The target is the BRCT domain of DNA ligase from Desulfitobacterium hafniense. The binder, a nanobody, is modelled at a site made up of the domain's C-terminal helix, a strand and the loops around them.

Target sequence: AKPQIFAGKSIVVTGSLQRWDRHYVETMIEEFGGKAASSVSKKTAFVVAGEKAGSKLAKAKELGIPVLSEEEFAELLP

Starting nanobody: AVQLQASGGGFVQPGGSLRLSCAASGFEVNNKQMGWFRQAPGKEREFVSSIHSRIDLTNYADSVKGRFTISRDNSKNTVYLQMNSLRAEDTATYYCAKITYDFRLGKSAYWGQGTQVTVSS

Here is the predicted structure of the unmutated complex.
Amino acid sequence: AKPQIFAGKSIVVTGSLQRWDRHYVETMIEEFGGKAASSVSKKTAFVVAGEKAGSKLAKAKELGIPVLSEEEFAELLP
Amino acid sequence: AVQLQASGGGFVQPGGSLRLSCAASGFEVNNKQMGWFRQAPGKEREFVSSIHSRIDLTNYADSVKGRFTISRDNSKNTVYLQMNSLRAEDTATYYCAKITYDFRLGKSAYWGQGTQVTVSS
Repeated sequence: AKPQIFAGKSIVVTGSLQRWDRHYVETMIEEFGGKAASSVSKKTAFVVAGEKAGSKLAKAKELGIPVLSEEEFAELLP
Repeated sequence: AVQLQASGGGFVQPGGSLRLSCAASGFEVNNKQMGWFRQAPGKEREFVSSIHSRIDLTNYADSVKGRFTISRDNSKNTVYLQMNSLRAEDTATYYCAKITYDFRLGKSAYWGQGTQVTVSS
């Protein structure tokens, strides 16, 4: 019964997060109507990146996909 | 200092339209979640709409979906709310807000002064 704030959005989570583990964030994304994807593509709405985010962050930068920190992602939640 | 100035309110007949503006100073709106909230007399302040322009994410309360559109003009550091098909129940003071989250403090909002919208026949 969560608001569907990410409906239609593909979101990638990568790297080491500070407060939440990646799987918990991916679960929240799906609960709010989004798709937690495993790879970055042109269809990716944004990436949530922690420390040592690696190749997925590099791909996001290459494709011009917005990158959010863990705190910036938390800002979006109701 | 952070300031938010909401304007554009007024008196309108049911079915009419208004455009609200929220001029911001002291910060850049382009990287923040901005929102509109409203409060009718005797009621709690309620969410209307939000926008995060960096990721093109907009959200609306169910009661306004399809009728209201939130937008932003970053060159003017301003957020707008286009309100169409207005109804009596939309009567309220409308507030613009900067929405923030901090792991220590949680979610909070900074409010500007409101603008009155009155929908009456």

All structures and binding outcomes here are computational estimates, and none has been measured. Numbering is sequential along each chain, with no antibody scheme. Each mutant is built on and compared with the incumbent, the best design so far.

Ile55Leu, in CDR2, is predicted to enhance binding and becomes the incumbent. Both side chains lie against target Phe46, Pro66, Leu68 and Leu76, so leucine's shape may simply suit this hydrophobic patch better. Binder Arg54 loses its salt bridge to target Glu72.

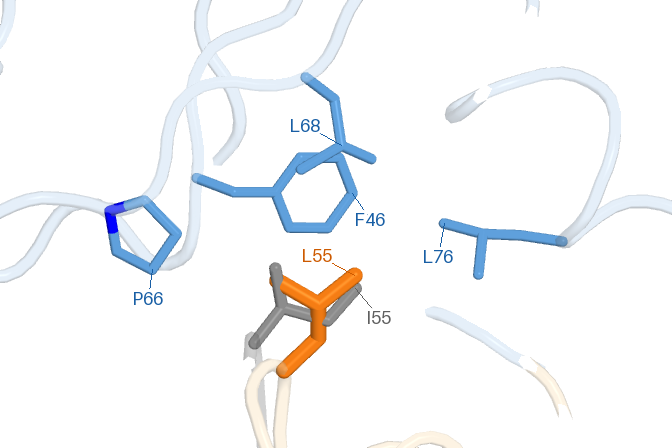
Ile55Leu, with the old side chain gray, the new one orange, and target Phe46, Pro66, Leu68 and Leu76 blue. Throughout, dashed lines are the polar contacts of just the one model drawn; only those that persist from model to model count as bonds in the text.

Against the incumbent, Gln33Asp in CDR1 ranks far lower for predicted binding. Glutamine rests on target Leu76, while the mutant cannot be placed reliably. A carboxylate may be unwelcome beside that leucine and target Glu75.

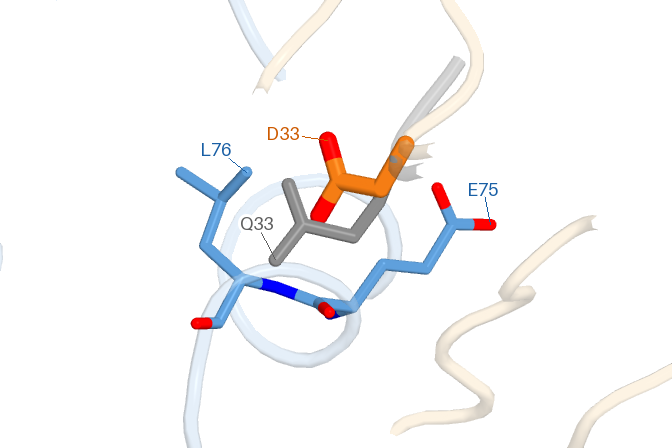
Gln33Asp overlaid on the incumbent's pose, with target Glu75 and Leu76.

With Thr100His in CDR3, the binder's hold is expected to stay about the same, so threonine remains. Threonine only grazes target Glu75. Histidine hydrogen-bonds to it, as does the backbone of binder Tyr101, without evident benefit.

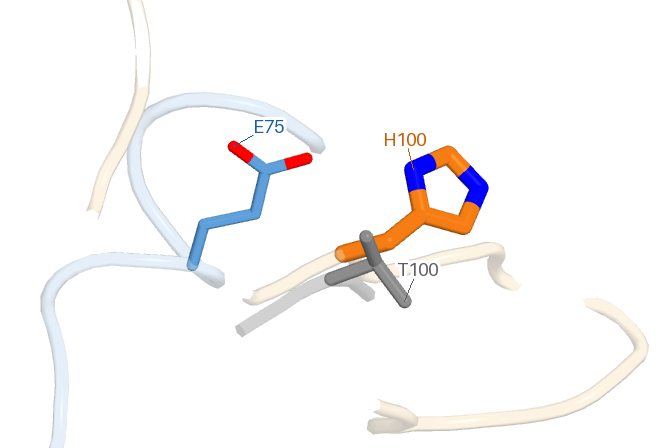
Thr100His beside target Glu75.

Ile99Ser + Lys107Val, both in CDR3, is predicted to reduce binding sharply. Binder Ile99 brushes target Glu75, and binder Lys107 hydrogen-bonds to the backbone of target Leu77, which valine's side chain cannot do. No dependable complex emerges, and the two effects cannot be separated.

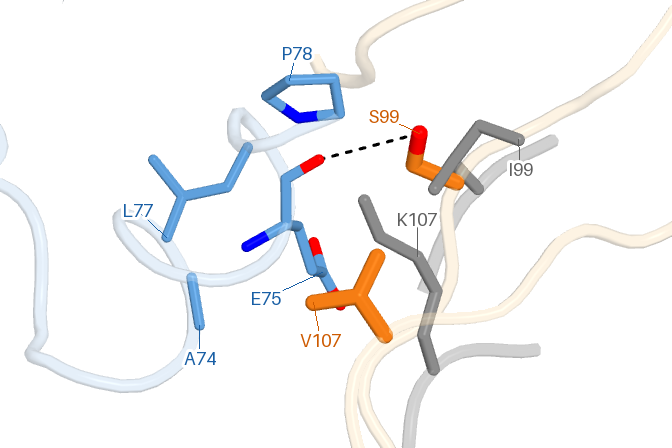
Ile99Ser + Lys107Val with target Ala74, Glu75, Leu77 and Pro78.

Arg54Gln, in CDR2, ranks higher for predicted binding and is carried forward. The incumbent's arginine only skims target Pro66, Val67 and Leu68, whereas glutamine settles against Pro66. A shorter, neutral side chain plausibly suits this nonpolar stretch.

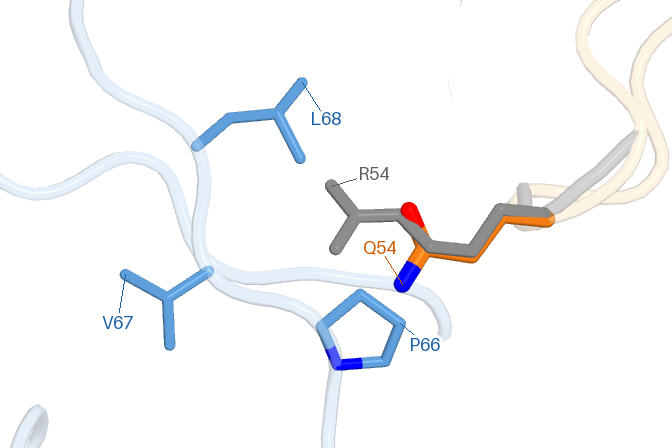
Arg54Gln with target Pro66, Val67 and Leu68.

With Leu57Ile + Asp102Ser, the modelled hold tightens, and both are kept. In CDR2, residue 57 trades target Leu76 for Ile5 while retaining Phe6 and Lys9. Target Lys9 gains a backbone hydrogen bond with binder Leu55 and loses its salt bridge to binder Asp56. In CDR3, serine removes a negative charge near target Glu71, probably easing repulsion, though this mutant alone cannot assign credit.

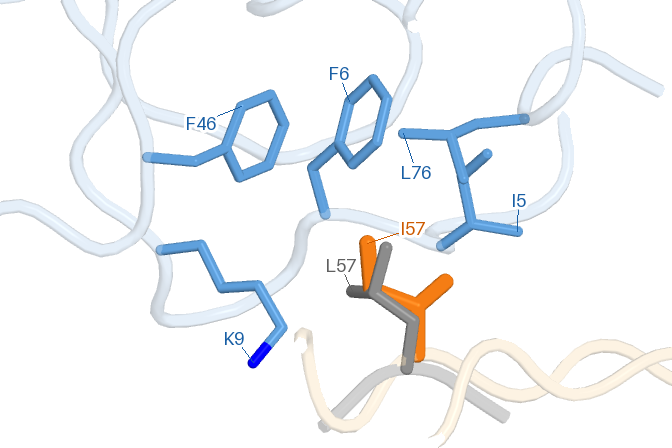
Leu57Ile with target Ile5, Phe6, Lys9 and Leu76.

For Asn59Trp + Lys107Tyr, the prediction is much weaker binding. In the incumbent, Asn59 meets target Ile5, and the Lys107 side chain hydrogen-bonds to the target backbone at Glu75 and Leu77. The mutant has no trustworthy placement, and either bulky ring could be responsible.

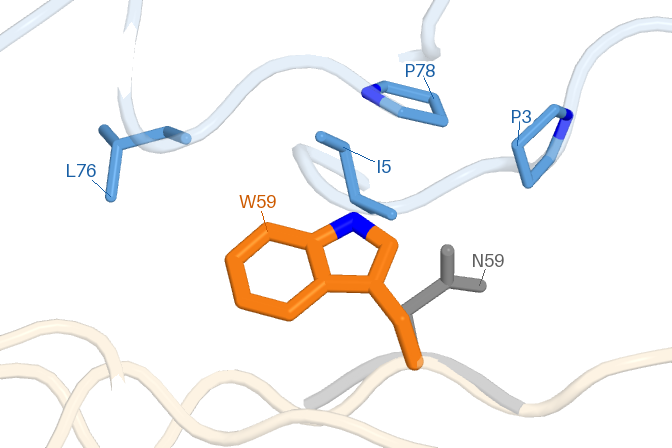
Asn59Trp overlaid on the incumbent's pose, with target Pro3, Ile5, Leu76 and Pro78.

Compared with the incumbent, Tyr101Arg + Phe103Asn in CDR3 ranks far lower for computed binding. The tyrosine covers target Glu71, Ala74 and Glu75, while arginine brings a like charge near target Arg19. The phenylalanine spans target Gln18, Arg19, Glu70 and Glu71, while asparagine finds no lasting contact. Both repulsion and lost aromatic packing may contribute.

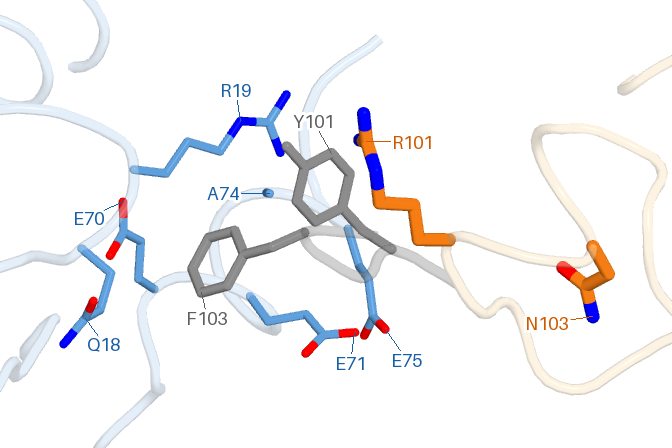
Tyr101Arg + Phe103Asn with target Gln18, Arg19, Glu70, Glu71, Ala74 and Glu75.

With the reversion Leu55Ile, the hold is expected to loosen greatly. Isoleucine touches the same hydrophobic patch, but its backbone hydrogen bond to target Lys9 goes, and binder Ile57 loses target Ile5 and Lys9. Branching next to the backbone may shift the loop, and the restored salt bridge from binder Asp56 does not compensate.

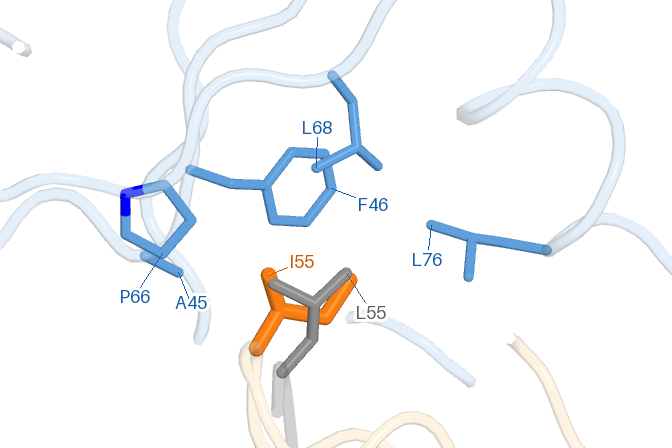
Leu55Ile with target Phe46, Pro66, Leu68 and Leu76.

Thr58Pro + Tyr101Leu is predicted to reduce binding severely. The threonine hardly reaches target Ile5, but proline could distort CDR2, and leucine removes the ring lying on the target helix. With no reliable complex, the cause stays open.

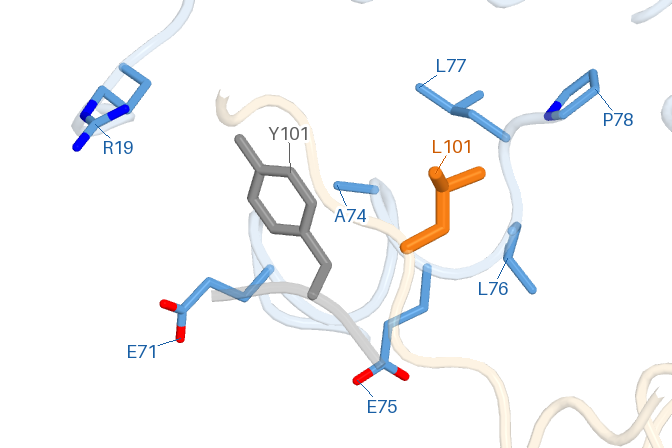
Tyr101Leu overlaid on the incumbent's pose, with target Glu71, Ala74 and Glu75.

His52Ile, in CDR2, ranks far below the incumbent for predicted binding. Histidine sits against target Leu76, and the mutant finds no convincing orientation. Hydrophobicity alone seems insufficient here, so the ring's flat shape or polarity may matter.

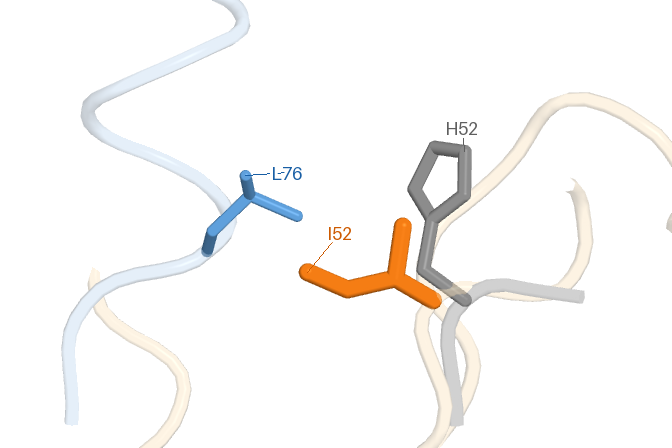
His52Ile overlaid on the incumbent's pose, with target Leu76.

With Leu55Lys, the modelled hold loosens drastically. Leucine occupies the patch around target Phe46, and lysine leaves the binder's placement uncertain. Burying a charge there, close to target Lys9, is probably costly.

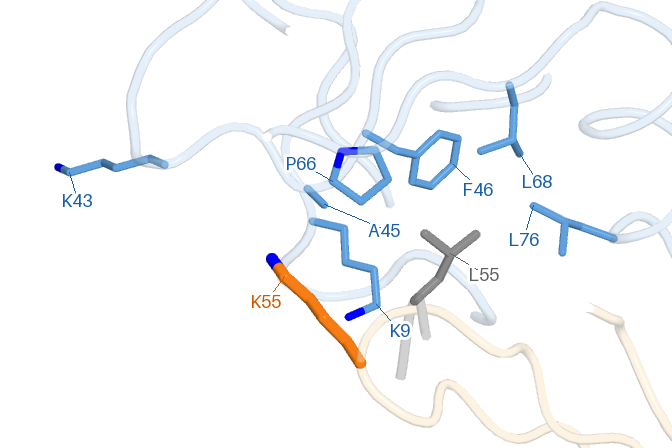
Leu55Lys overlaid on the incumbent's pose, with target Lys9, Lys43, Phe46 and Leu68.

The reversion Ile57Leu is predicted to leave binding about unchanged, and isoleucine stays. Leucine regains target Leu76 in place of Ile5, and target Lys9 swaps its bond with binder Leu55 for the bridge to binder Asp56. The tie suggests that Asp102Ser supplies most of the earlier pair's gain.

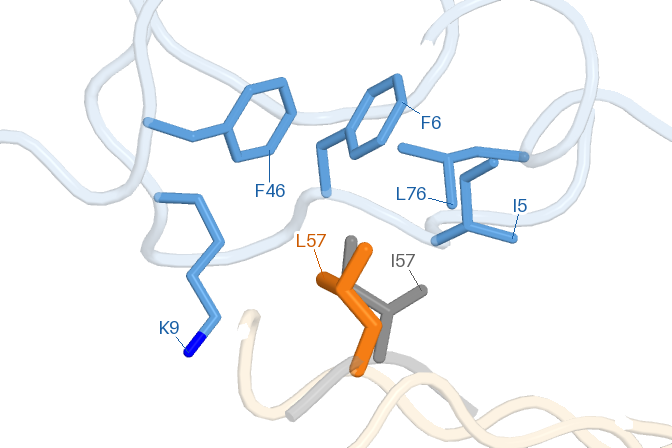
Ile57Leu with target Ile5, Phe6, Lys9 and Leu76.

Thr100Leu ranks about level with the incumbent for computed binding and is not kept. Both residues make only glancing contact with target Glu75. A new hydrogen bond from binder Lys107 to the backbone of target Ala74 brings no clear gain.

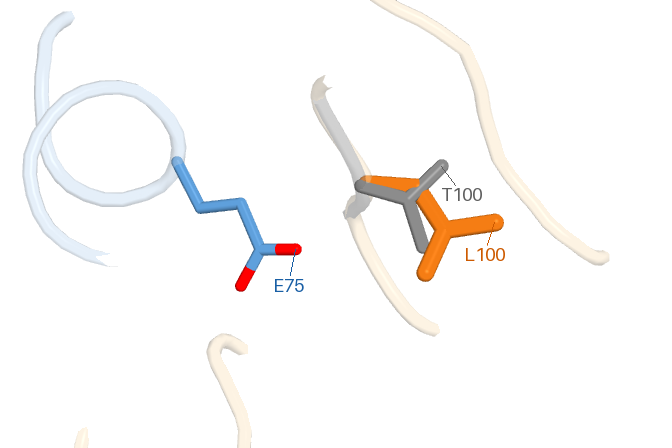
Thr100Leu beside target Glu75.

With Leu55Val + Ile57Leu, the hold is expected to loosen greatly. The shorter valine loses target Pro66 and the backbone bond to target Lys9. Ile57Leu alone drops that bond without penalty, so valine's poorer reach is the likelier cause.

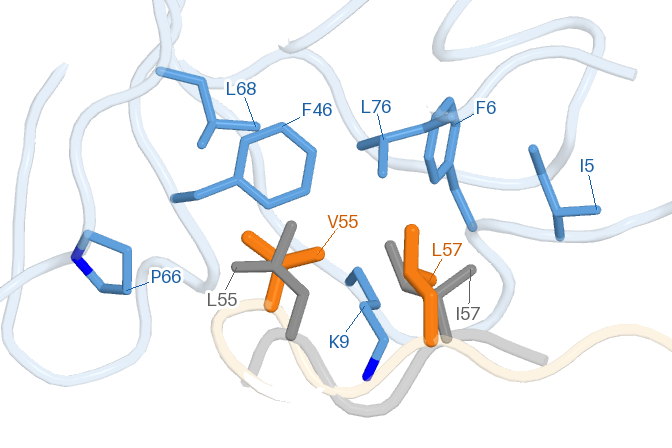
Leu55Val + Ile57Leu with target Phe6, Lys9, Phe46, Pro66 and Leu76.

For Thr58Met, in CDR2, the prediction is essentially unchanged binding, and the incumbent stands. Neither side chain does more than brush target Ile5, consistent with a peripheral position.

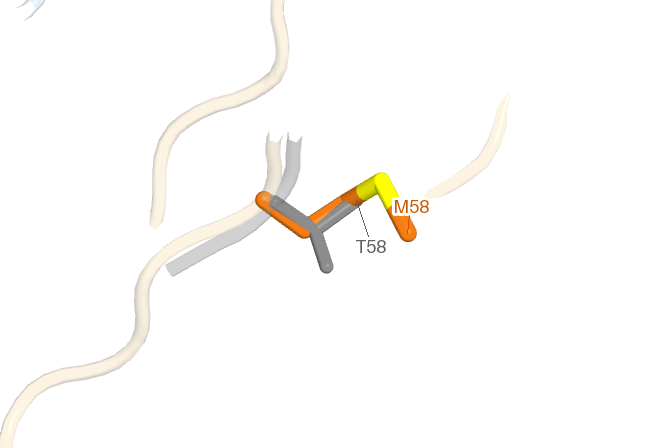
Thr58Met, with no target residue close enough to draw.

Set against the incumbent, Gln54Tyr ranks far lower for predicted binding. Both residues lean on target Pro66. Binder Gln33 loses target Glu75 and binder Ile57 gains target Leu76, but these shifts do not explain so large a drop.

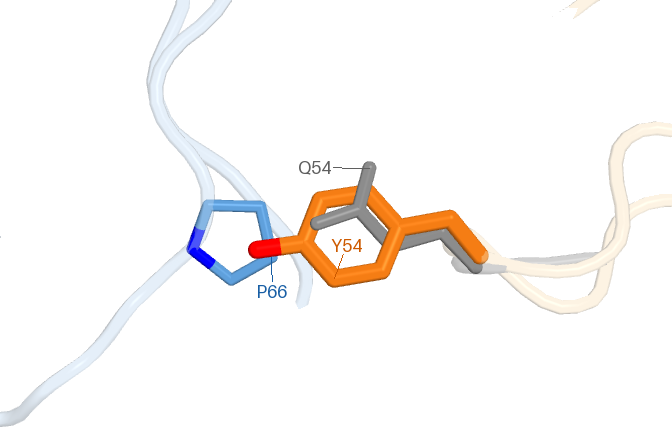
Gln54Tyr beside target Pro66.

With Asn59Phe + Ser102Thr, the modelled hold loosens. Phenylalanine reaches target Pro3 as well as Ile5, while binder Ile57 loses its contact with the latter. Threonine, like serine, scarcely meets target Glu71. The ring may crowd its neighbour, but neither substitution is tested alone.

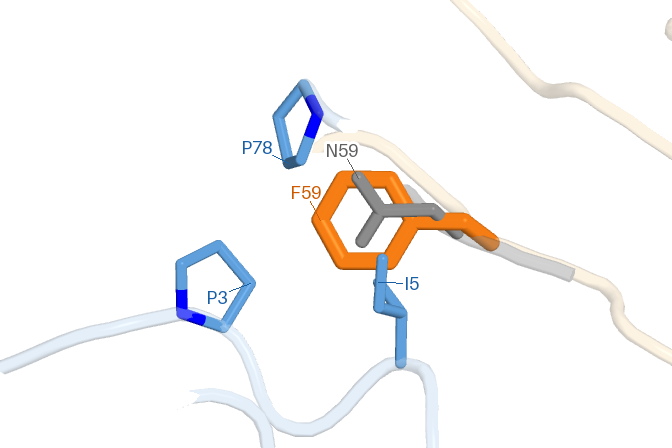
Asn59Phe with target Pro3, Ile5 and Pro78.

The best design of the series carries Arg54Gln + Ile55Leu + Leu57Ile + Asp102Ser. It ranks far above the start for predicted binding, with a confidently modelled interface.

Final nanobody: AVQLQASGGGFVQPGGSLRLSCAASGFEVNNKQMGWFRQAPGKEREFVSSIHSQLDITNYADSVKGRFTISRDNSKNTVYLQMNSLRAEDTATYYCAKITYSFRLGKSAYWGQGTQVTVSS

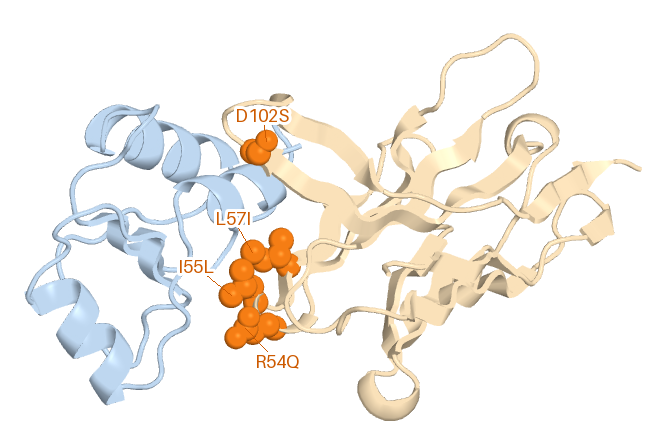
The final complex, with the target pale blue, the binder pale orange and the side chains that differ from the start as orange spheres.

The predictions favor a binder that sets CDR2 on the hydrophobic patch of target Phe46, Pro66, Leu68 and Leu76. Binder position 55 prefers leucine to isoleucine, valine or lysine. Beside it, position 54 prefers glutamine to arginine or tyrosine, and 57 accepts leucine or isoleucine. Binder Gln33 and His52 are best retained against target Leu76.

In CDR3, the predictions favor a small neutral residue at 102, near target Glu71. They also support keeping aromatic Tyr101 and Phe103 on the target helix and Lys107 at the target's C-terminal backbone, along with Asn59 in CDR2, although that evidence comes only from paired substitutions. Binder positions 58 and 100 tolerate the single substitutions tried but gain nothing. The changes to avoid are charges at the hydrophobic patch, like charges near target Glu71, Glu75 or Arg19, and probably added aromatic bulk at the edges of the CDR2 contact.